# Heavy-chain changes in an antibody against a DUF982 protein

The starting design is an antibody Fv set against a DUF982 domain-containing protein from Rhizobiaceae.

Target: MRRGHWERPITYEEDNRGGYRTIWSAEEAAHALLLMWPVDDGDEYWEAQRVCLAVMEGERSAEDARIAFLKAAAEAGVFVRGQ

Starting design: VH: QVQLVQSGAEVKKPGSSVKVSCKASGGSSKRYFIGWVRQAPGQGLEWVGSVLEELGILNYARKFQGRVTITADKSSNIAYMELTSLRFEDTAVYYCARSKPFFVLGDFLILPSAIDVWGQGTTVTVSS VL: QSALTQPPSASGSPGQSVTISCTGTYNDDESFESLSWYQQHAGKVPKLMIFEVSKRPSGVPDRFSGSKSGNTASLTVSGLQAEDEADYYCSSVDISEESLVFGGGTKLTVL

Structure prediction before any mutation:
């Protein structure tokens, strides 16, 4: 299994309404947070970024990044489906 | 509009050090690298290094490894570049640069790419 | 070391099109997706004209366009005007060196 891959993906609503994106890994989460997120600040936002990077370096578990992403989504008001 | 304002010109002797500052204002740069590009008289552009401070990501061009230190202060939005053991060929204009992040899939890297904001430049002259 | 090679000069007459090339020696397609172009007038700071191969920042005229084929990127300036006379630099990430690299620059002359 690739480092940072989740067996339970996250599906969340994108800013453009009418679209959902499904992510399967800490790498995809970091990409979404850095390049496509509706906010560019927040304690949970930056913590999720740091955790995702730590997972990719082998220092944190993939589940840690999954949880951190969900907290960042809640902070930013990003709707997450079926969790 | 984001602006990068740099400290003033410096005249230094060989073997000494220089520290150039760069203040970002006019918007958020938290998701960007702040870094440095230099241009010697009549020469091309040369990347020195960059930092994405919020994530602790720091990269230096191999040529400057061991002589350059780039730091940033989140609270003041000021970045610094210190270059030590100065040589005559370090004479250049040093530009502060805000770079877009480039995400390298599969390799776990975030690297500085397109520079969308440039500072006004700081002339560093190394002279005996 | 990876390098980006540009011709040292290019020229064209007003109203014509000119293409400036940028060839990478490291044959890394992913690095090349970061390819950018900068315009620098004499004595001025550089300005971003193209990023991610073909994207134009706001305020850059659409007569500036970018493309790539293989390990060669191209900047095309159509409808050439006197103010387009400047130095042009390409740049890309170099993944293997974890760095940003510039080409040597091309001096564009409007005849």
């Amino acid at each position: 299994m690739r480092r940072g891959h989740w067996e339970r993906p996250i599906t969340y609503e994108e800013d453009n309404r009418g679209g959902y994106r499904t992510i399967w890994s800490a790498e995809e989460a970091a990409h979404a947070l850095l390049l496509m997120w509706p906010v560019d600040d927040g304690d949970e936002y930056w913590e999720a970024q740091r955790v995702c990077l730590a997972v990719m370096e082998g220092e944190r578990s993939a589940e840690d990044a999954r949880i951190a992403f969900l907290k960042a989504a809640a902070e930013a008001g990003v709707f997450v489906r079926g969790q | 509009q984001v602006q990068l304002v740099q400290s003033g010109a410096e005249v230094k002797k060989p073997g000494s050090s220089v520290k150039v500052s760069c203040k970002a204002s006019g918007g958020s740069s938290k998701r960007y690298f702040i870094g440095w590009v230099r241009q010697a008289p009549g020469q091309g552009l040369e990347w020195v290094g960059s930092v994405l401070e919020e994530l602790g990501i720091l990269n230096y061009a191999r040529k400057f490894q061991g002589r350059v230190t780039i730091t940033a202060d989140k609270s003041s939005n000021i970045a610094y570049m210190e270059l030590t053991s100065l040589r005559f060929e370090d004479t250049a204009v040093y530009y502060c640069a805000r770079s877009k992040p480039f995400f390298v899939l599969g390799d776990f890297l975030i690297l500085p790419s397109a520079i969308d904001v440039w500072g006004q430049g700081t002339t560093v002259t190394v002279s005996s | 070391q990876s390098a980006l090679t540009q011709p040292p000069s290019a020229s064209g007459s007003p109203g014509q099109s000119v293409t400036i090339s940028c060839t990478g020696t490291y044959n890394d397609d992913e690095s090349f997706e970061s390819l950018s172009w900068y315009q620098q007038h004499a004595g001025k700071v550089p300005k971003l004209m193209i990023f991610e191969v073909s994207k134009r920042p706001s305020g850059v005229p659409d007569r500036f366009s970018g493309s790539k084929s293989g390990n060669t990127a191209s900047l095309t300036v159509s409808g050439l005007q006197a103010e387009d006379e400047a130095d042009y630099y390409c740049s890309s990430v170099d993944i293997s060196e974890e760095s940003l690299v510039f080409g040597g620059g091309t001096k564009l002359t409007v005849l």

Numbering runs sequentially along each chain, not by an antibody scheme. Structures and binding effects are all computed, not measured, and could be mistaken.

Heavy-chain loops make the contacts, with no light-chain involvement. In CDR-H1, S28 and K30 meet target D40 and D41, while R31 hydrogen-bonds to the backbone of target L33, L34 and W37. CDR-H2 rests against target W46, Q49 and L53. CDR-H3 covers the target helix from E27 to L34 and reaches M56.

## 1. Heavy-chain P101→R/F108→D

The binder is altered by P101→R/F108→D, and its predicted grip loosens sharply. P101 lay against target L34 and F108 against target M56. The variant cannot be placed reliably, plausibly because charges suit these greasy surfaces poorly.

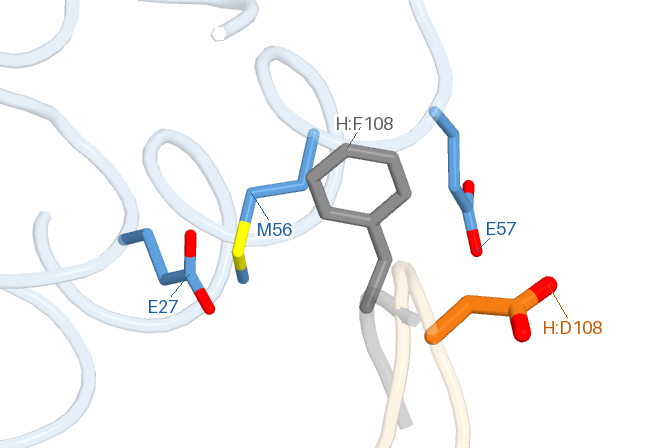
F108→D near target E27, M56 and E57, with the old side chain gray, the new one orange and target residues blue. Throughout, dashed lines are the polar contacts of just the one model drawn; only those that persist from model to model count as bonds in the text.

## 2. Heavy-chain R31→Q/V104→T

As a result of R31→Q/V104→T, predicted affinity decreases. V104 only grazed target E27, so I suspect glutamine, which lacks the reach and charge arginine offered the target backbone. No dependable structure emerges to check that.

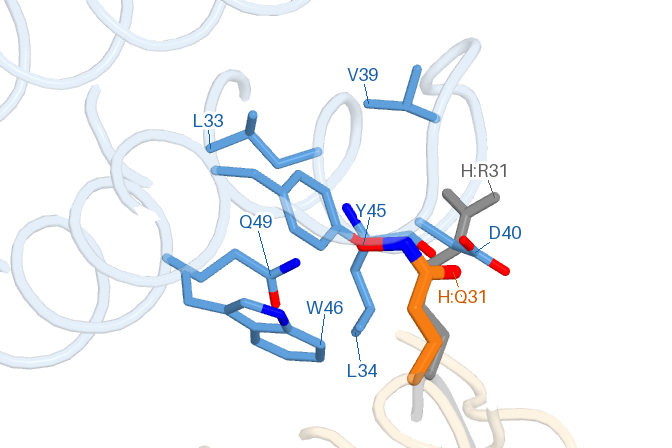
R31→Q near target L33, L34 and D40.

## 3. Heavy-chain R31→K/G106→S

The model says R31→K/G106→S weakens the interface. Lysine keeps the charge but loses arginine's broad hydrogen-bonding head, while serine may strain the loop where G106's backbone bonded to target E27. The new contacts are uncertain.

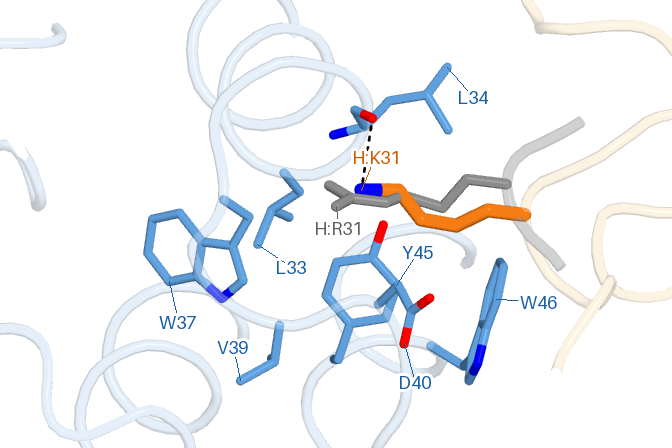
R31→K near target L33, L34 and W37.

## 4. Heavy-chain K30→R/L105→M

Within the binder, K30→R/L105→M increases predicted affinity. L105 hardly reached target E27, whereas flexible methionine settles against both E27 and H31. R30 keeps target W46 but loses lysine's salt bridge to D41.

Elsewhere, heavy-chain E54 pairs with target R50, and the heavy-chain F108 backbone bonds to target E27. Better CDR-H3 seating may explain the gain, though neither change is tested alone. This becomes the working design.

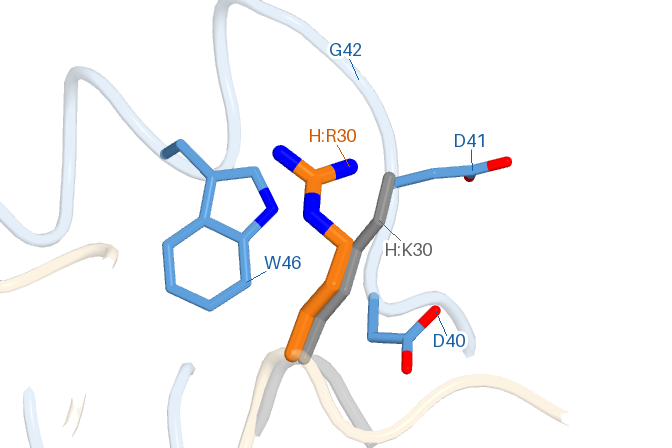
K30→R near target D40, D41 and W46.

## 5. Heavy-chain S28→N/L55→W

With S28→N/L55→W, the modelled grip loosens. N28 bonds to the backbone of target D40, the residue serine also held. W55 trades target W46 for A30 and L53 and hydrogen-bonds to Q49. Heavy-chain R31 loses its bond to target W37 and its contact with W46, which may outweigh a new bond to Y45.

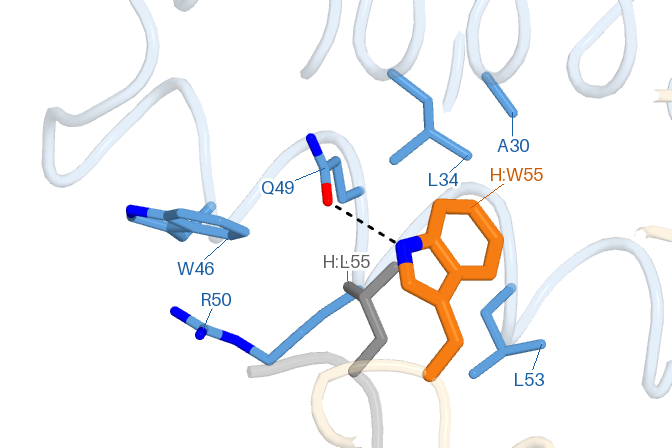
L55→W near target A30, Q49 and L53.

## 6. Heavy-chain F103→M/G106→S

Following F103→M/G106→S, computed affinity falls. Methionine keeps target A30 and H31 but not E27, and S106 loses glycine's backbone bond to E27, suggesting a looser loop tip. Heavy-chain S28 and R31 also lose their bonds to target D40 and L33, respectively.

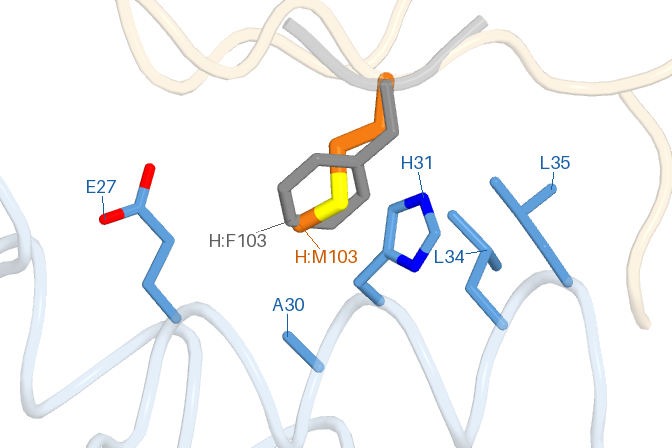
F103→M near target E27, A30 and H31.

## 7. Heavy-chain F103→T/F108→W

The model says F103→T/F108→W weakens binding. W108 reproduces phenylalanine's contacts with target E27, A30, L53 and M56. T103 hydrogen-bonds to target H31 and touches L35, but leaves E27 and A30. That lost coverage may be the cost, along with the broken salt bridge from heavy-chain E54 to target R50.

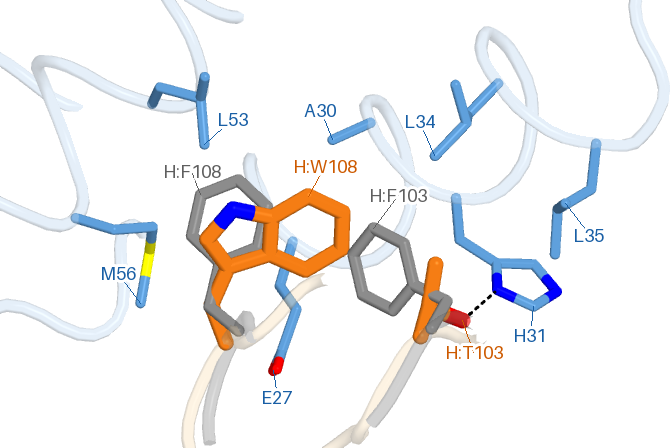
F103→T/F108→W near target A30, H31 and M56.

## 8. Heavy-chain R31→H/G106→N

The R31→H/G106→N pair greatly decreases predicted affinity, leaving no trustworthy placement. Histidine is probably too short for the target backbone that arginine reached, and asparagine may disturb the turn beside target E27.

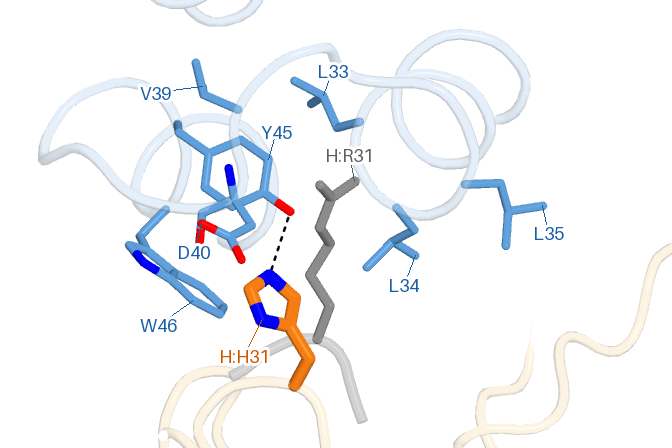
R31→H near target L33, L34 and D40.

## 9. Heavy-chain R31→K/L55→I

The binder takes R31→K/L55→I, and its predicted hold slackens. I55 keeps target W46 and Q49 and adds L53. K31 still touches target D40 and W46 but makes none of arginine's backbone bonds, and heavy-chain S28 releases target D40. Positive charge alone appears insufficient at position 31.

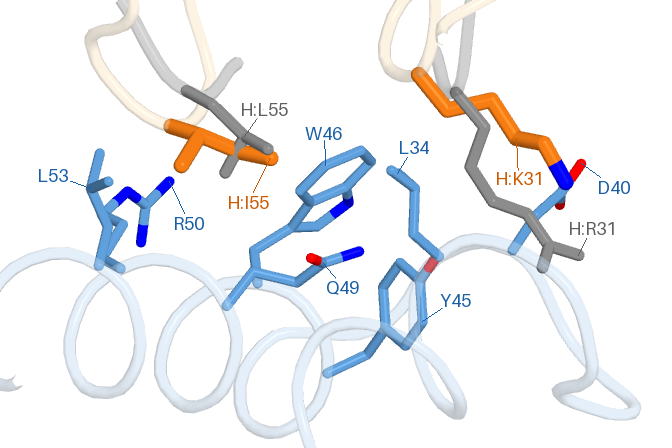
R31→K/L55→I near target D40, W46 and Q49.

## 10. Heavy-chain R31→E/D107→Y

As a result of R31→E/D107→Y, expected affinity drops steeply. D107 merely brushed target E27. Glutamate cannot donate arginine's hydrogen bonds and could repel target D40, though the complex is too uncertain to show this.

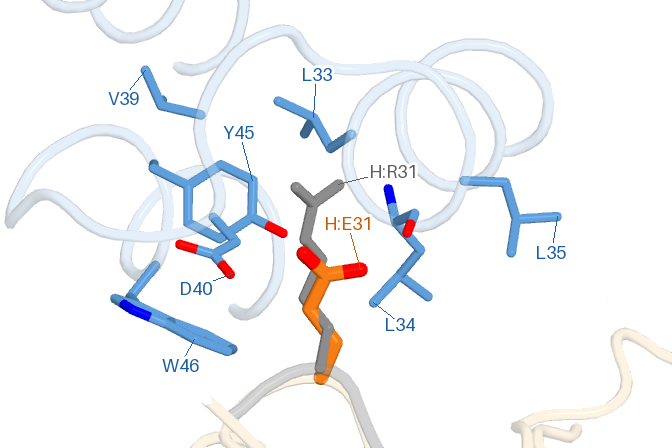
R31→E near target L33, L34 and D40.

## 11. Heavy-chain F103→Y/I110→L

The model says F103→Y/I110→L severely weakens the interface, despite both changes being conservative. F103 covered target E27, A30 and H31, and I110 touched target L34. An added hydroxyl or shifted branch might spoil a close fit, but no convincing structure settles the cause.

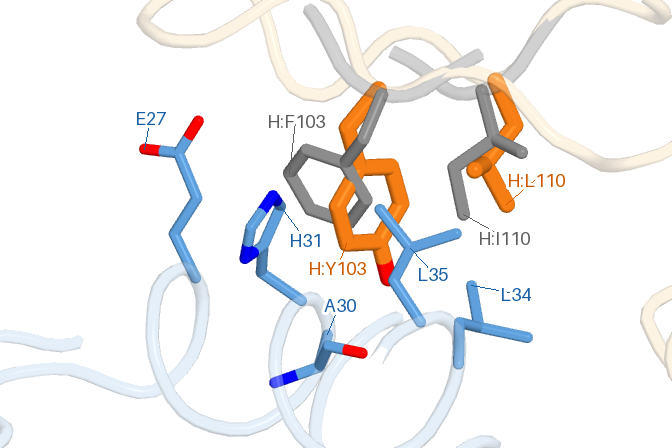
F103→Y/I110→L near target A30, H31 and L34.

## 12. Heavy-chain S28→T/G106→Y

Within the binder, S28→T/G106→Y sharply lowers predicted affinity, and its position becomes unclear. Threonine retains a hydroxyl that could serve target D40, so the likelier trouble is a bulky ring replacing the glycine beside target E27.

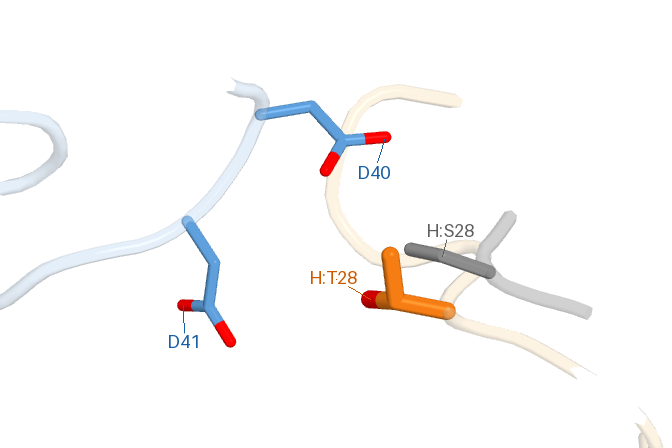
S28→T near target D40 and D41.

## 13. Heavy-chain L55→T/F103→H

With L55→T/F103→H, the computed grip is much looser, and no binding mode is credible. Both replacements are smaller and more polar, probably giving up hydrophobic contact with target W46 and the helix around A30.

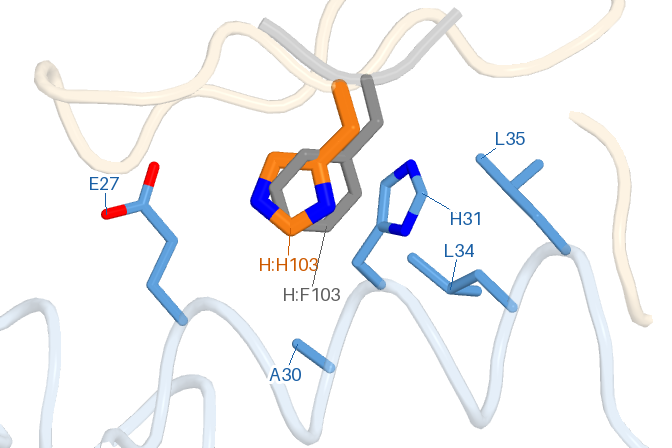
F103→H near target E27, A30 and H31.

## 14. Heavy-chain E54→R/L55→W

As a result of E54→R/L55→W, predicted affinity increases. R54 keeps target W46 but gives up the salt bridge to R50. W55 leaves target W46 and spreads across A30, L33, L34 and Q49. Heavy-chain R30 gains target D41 and a salt bridge to D40, while heavy-chain R31 slips off target Y45 and W46.

The same tryptophan appeared in variant 5, which lost ground, so its value seems to depend on the accompanying change. This is now the working design.

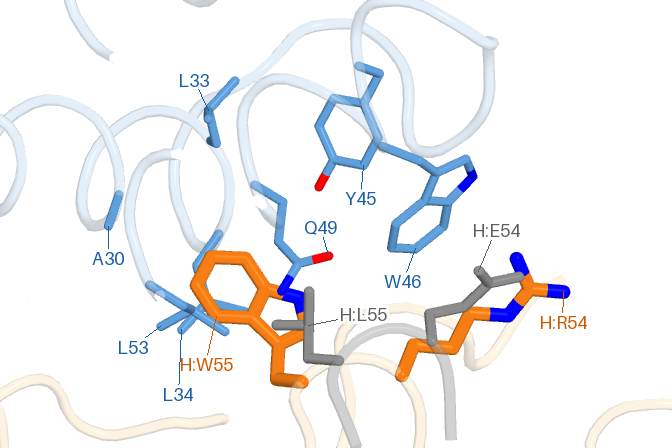
E54→R/L55→W near target L33, L34 and W46.

## 15. Heavy-chain F103→I/F108→R

The model says F103→I/F108→R greatly weakens binding and offers no reliable arrangement. The rings covered target A30, H31, L34 and M56. A shorter branched chain and a charged one presumably cannot replace those flat surfaces.

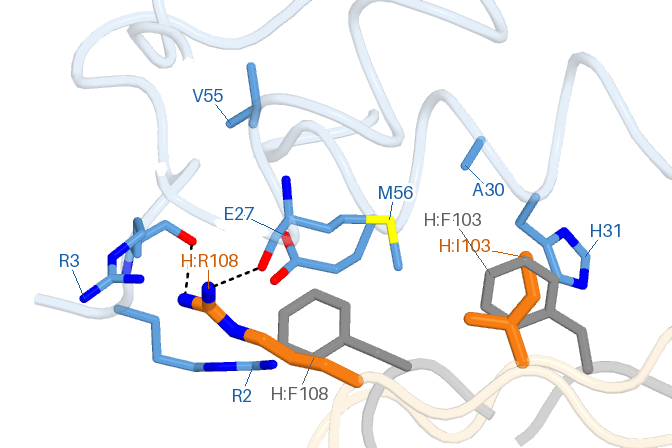
F103→I/F108→R near target E27, H31 and M56.

## 16. Heavy-chain W55→M/M105→R

The W55→M/M105→R pair cuts predicted affinity heavily. Methionine offers less surface to target L33 and L34. Arginine might seem suited to target E27 and E28, which M105 touched along with H31, but the modelled complex is too doubtful to show any pairing.

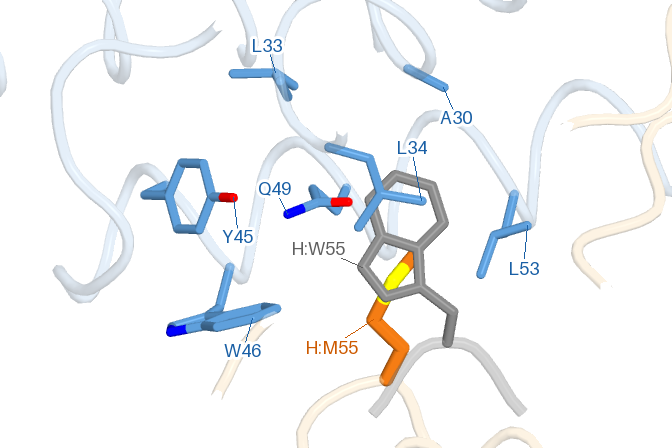
W55→M near target A30, L33 and L34.

## 17. Heavy-chain W55→I/F108→G

The binder is altered by W55→I/F108→G, and its predicted grip loosens markedly. I55 shifts to target W46, Q49 and R50, abandoning A30, L33 and L34. G108 keeps the backbone bond to target E27 but loses M56. New hydrogen bonds elsewhere apparently cannot make up for removing both rings.

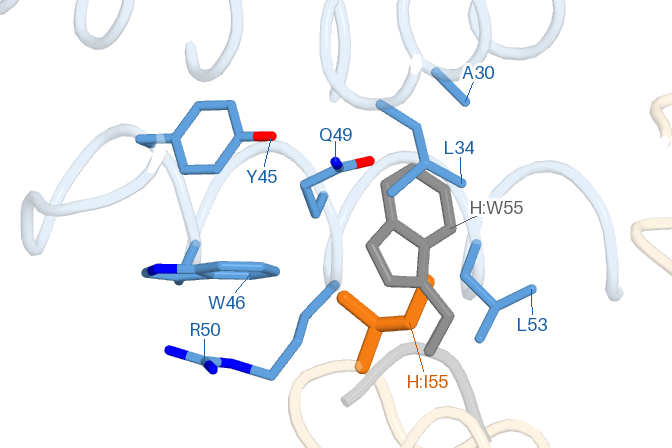
W55→I near target W46, Q49 and R50.

## 18. Heavy-chain R30→K/W55→L

Following R30→K/W55→L, computed affinity falls a long way. K30 salt-bridges to target D41 but loses D40. L55 retreats from the target's A30–L34 patch to W46 and L53. Heavy-chain R54 gains a salt bridge to target D41, yet that seems not to compensate.

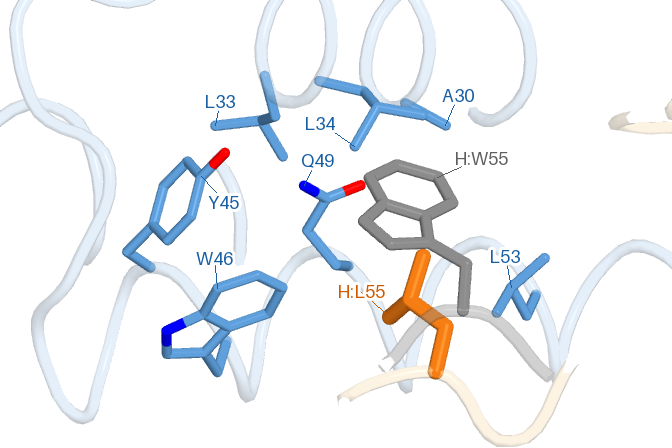
W55→L near target L34, W46 and L53.

## What this target wants

The best design is variant 14, carrying heavy-chain K30→R/E54→R/L55→W/L105→M. Its predicted binding is far better than the start's, with moderate confidence in the interface.

Final design: VH: QVQLVQSGAEVKKPGSSVKVSCKASGGSSRRYFIGWVRQAPGQGLEWVGSVLERWGILNYARKFQGRVTITADKSSNIAYMELTSLRFEDTAVYYCARSKPFFVMGDFLILPSAIDVWGQGTTVTVSS VL: QSALTQPPSASGSPGQSVTISCTGTYNDDESFESLSWYQQHAGKVPKLMIFEVSKRPSGVPDRFSGSKSGNTASLTVSGLQAEDEADYYCSSVDISEESLVFGGGTKLTVL

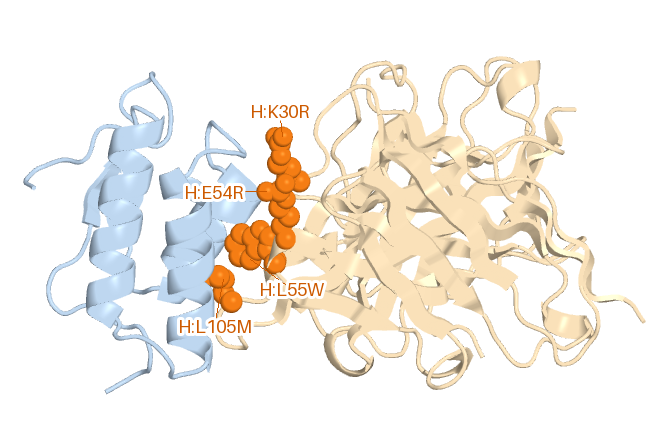
The whole final complex, with the target pale blue, the binder pale orange and side chains that differ from the start as orange spheres.

Every change came paired, so individual preferences are inferences. In CDR-H1, the predictions favor R31 bonding to the target backbone, with S28 and R30 engaging target D40 and D41. In CDR-H2, they favor W55 over target A30, L33 and L34, accompanied by R54 against target W46.

In CDR-H3, they favor phenylalanine at 103, methionine at 105 and a large aromatic at 108, covering target E27, H31 and M56. G106 supplies a backbone bond to target E27, while P101 and I110 cover target L34.

The predictions argue against replacing heavy-chain R31, even with lysine, adding a side chain at 106, shrinking the aromatic residues, or putting charges into CDR-H3's hydrophobic contacts.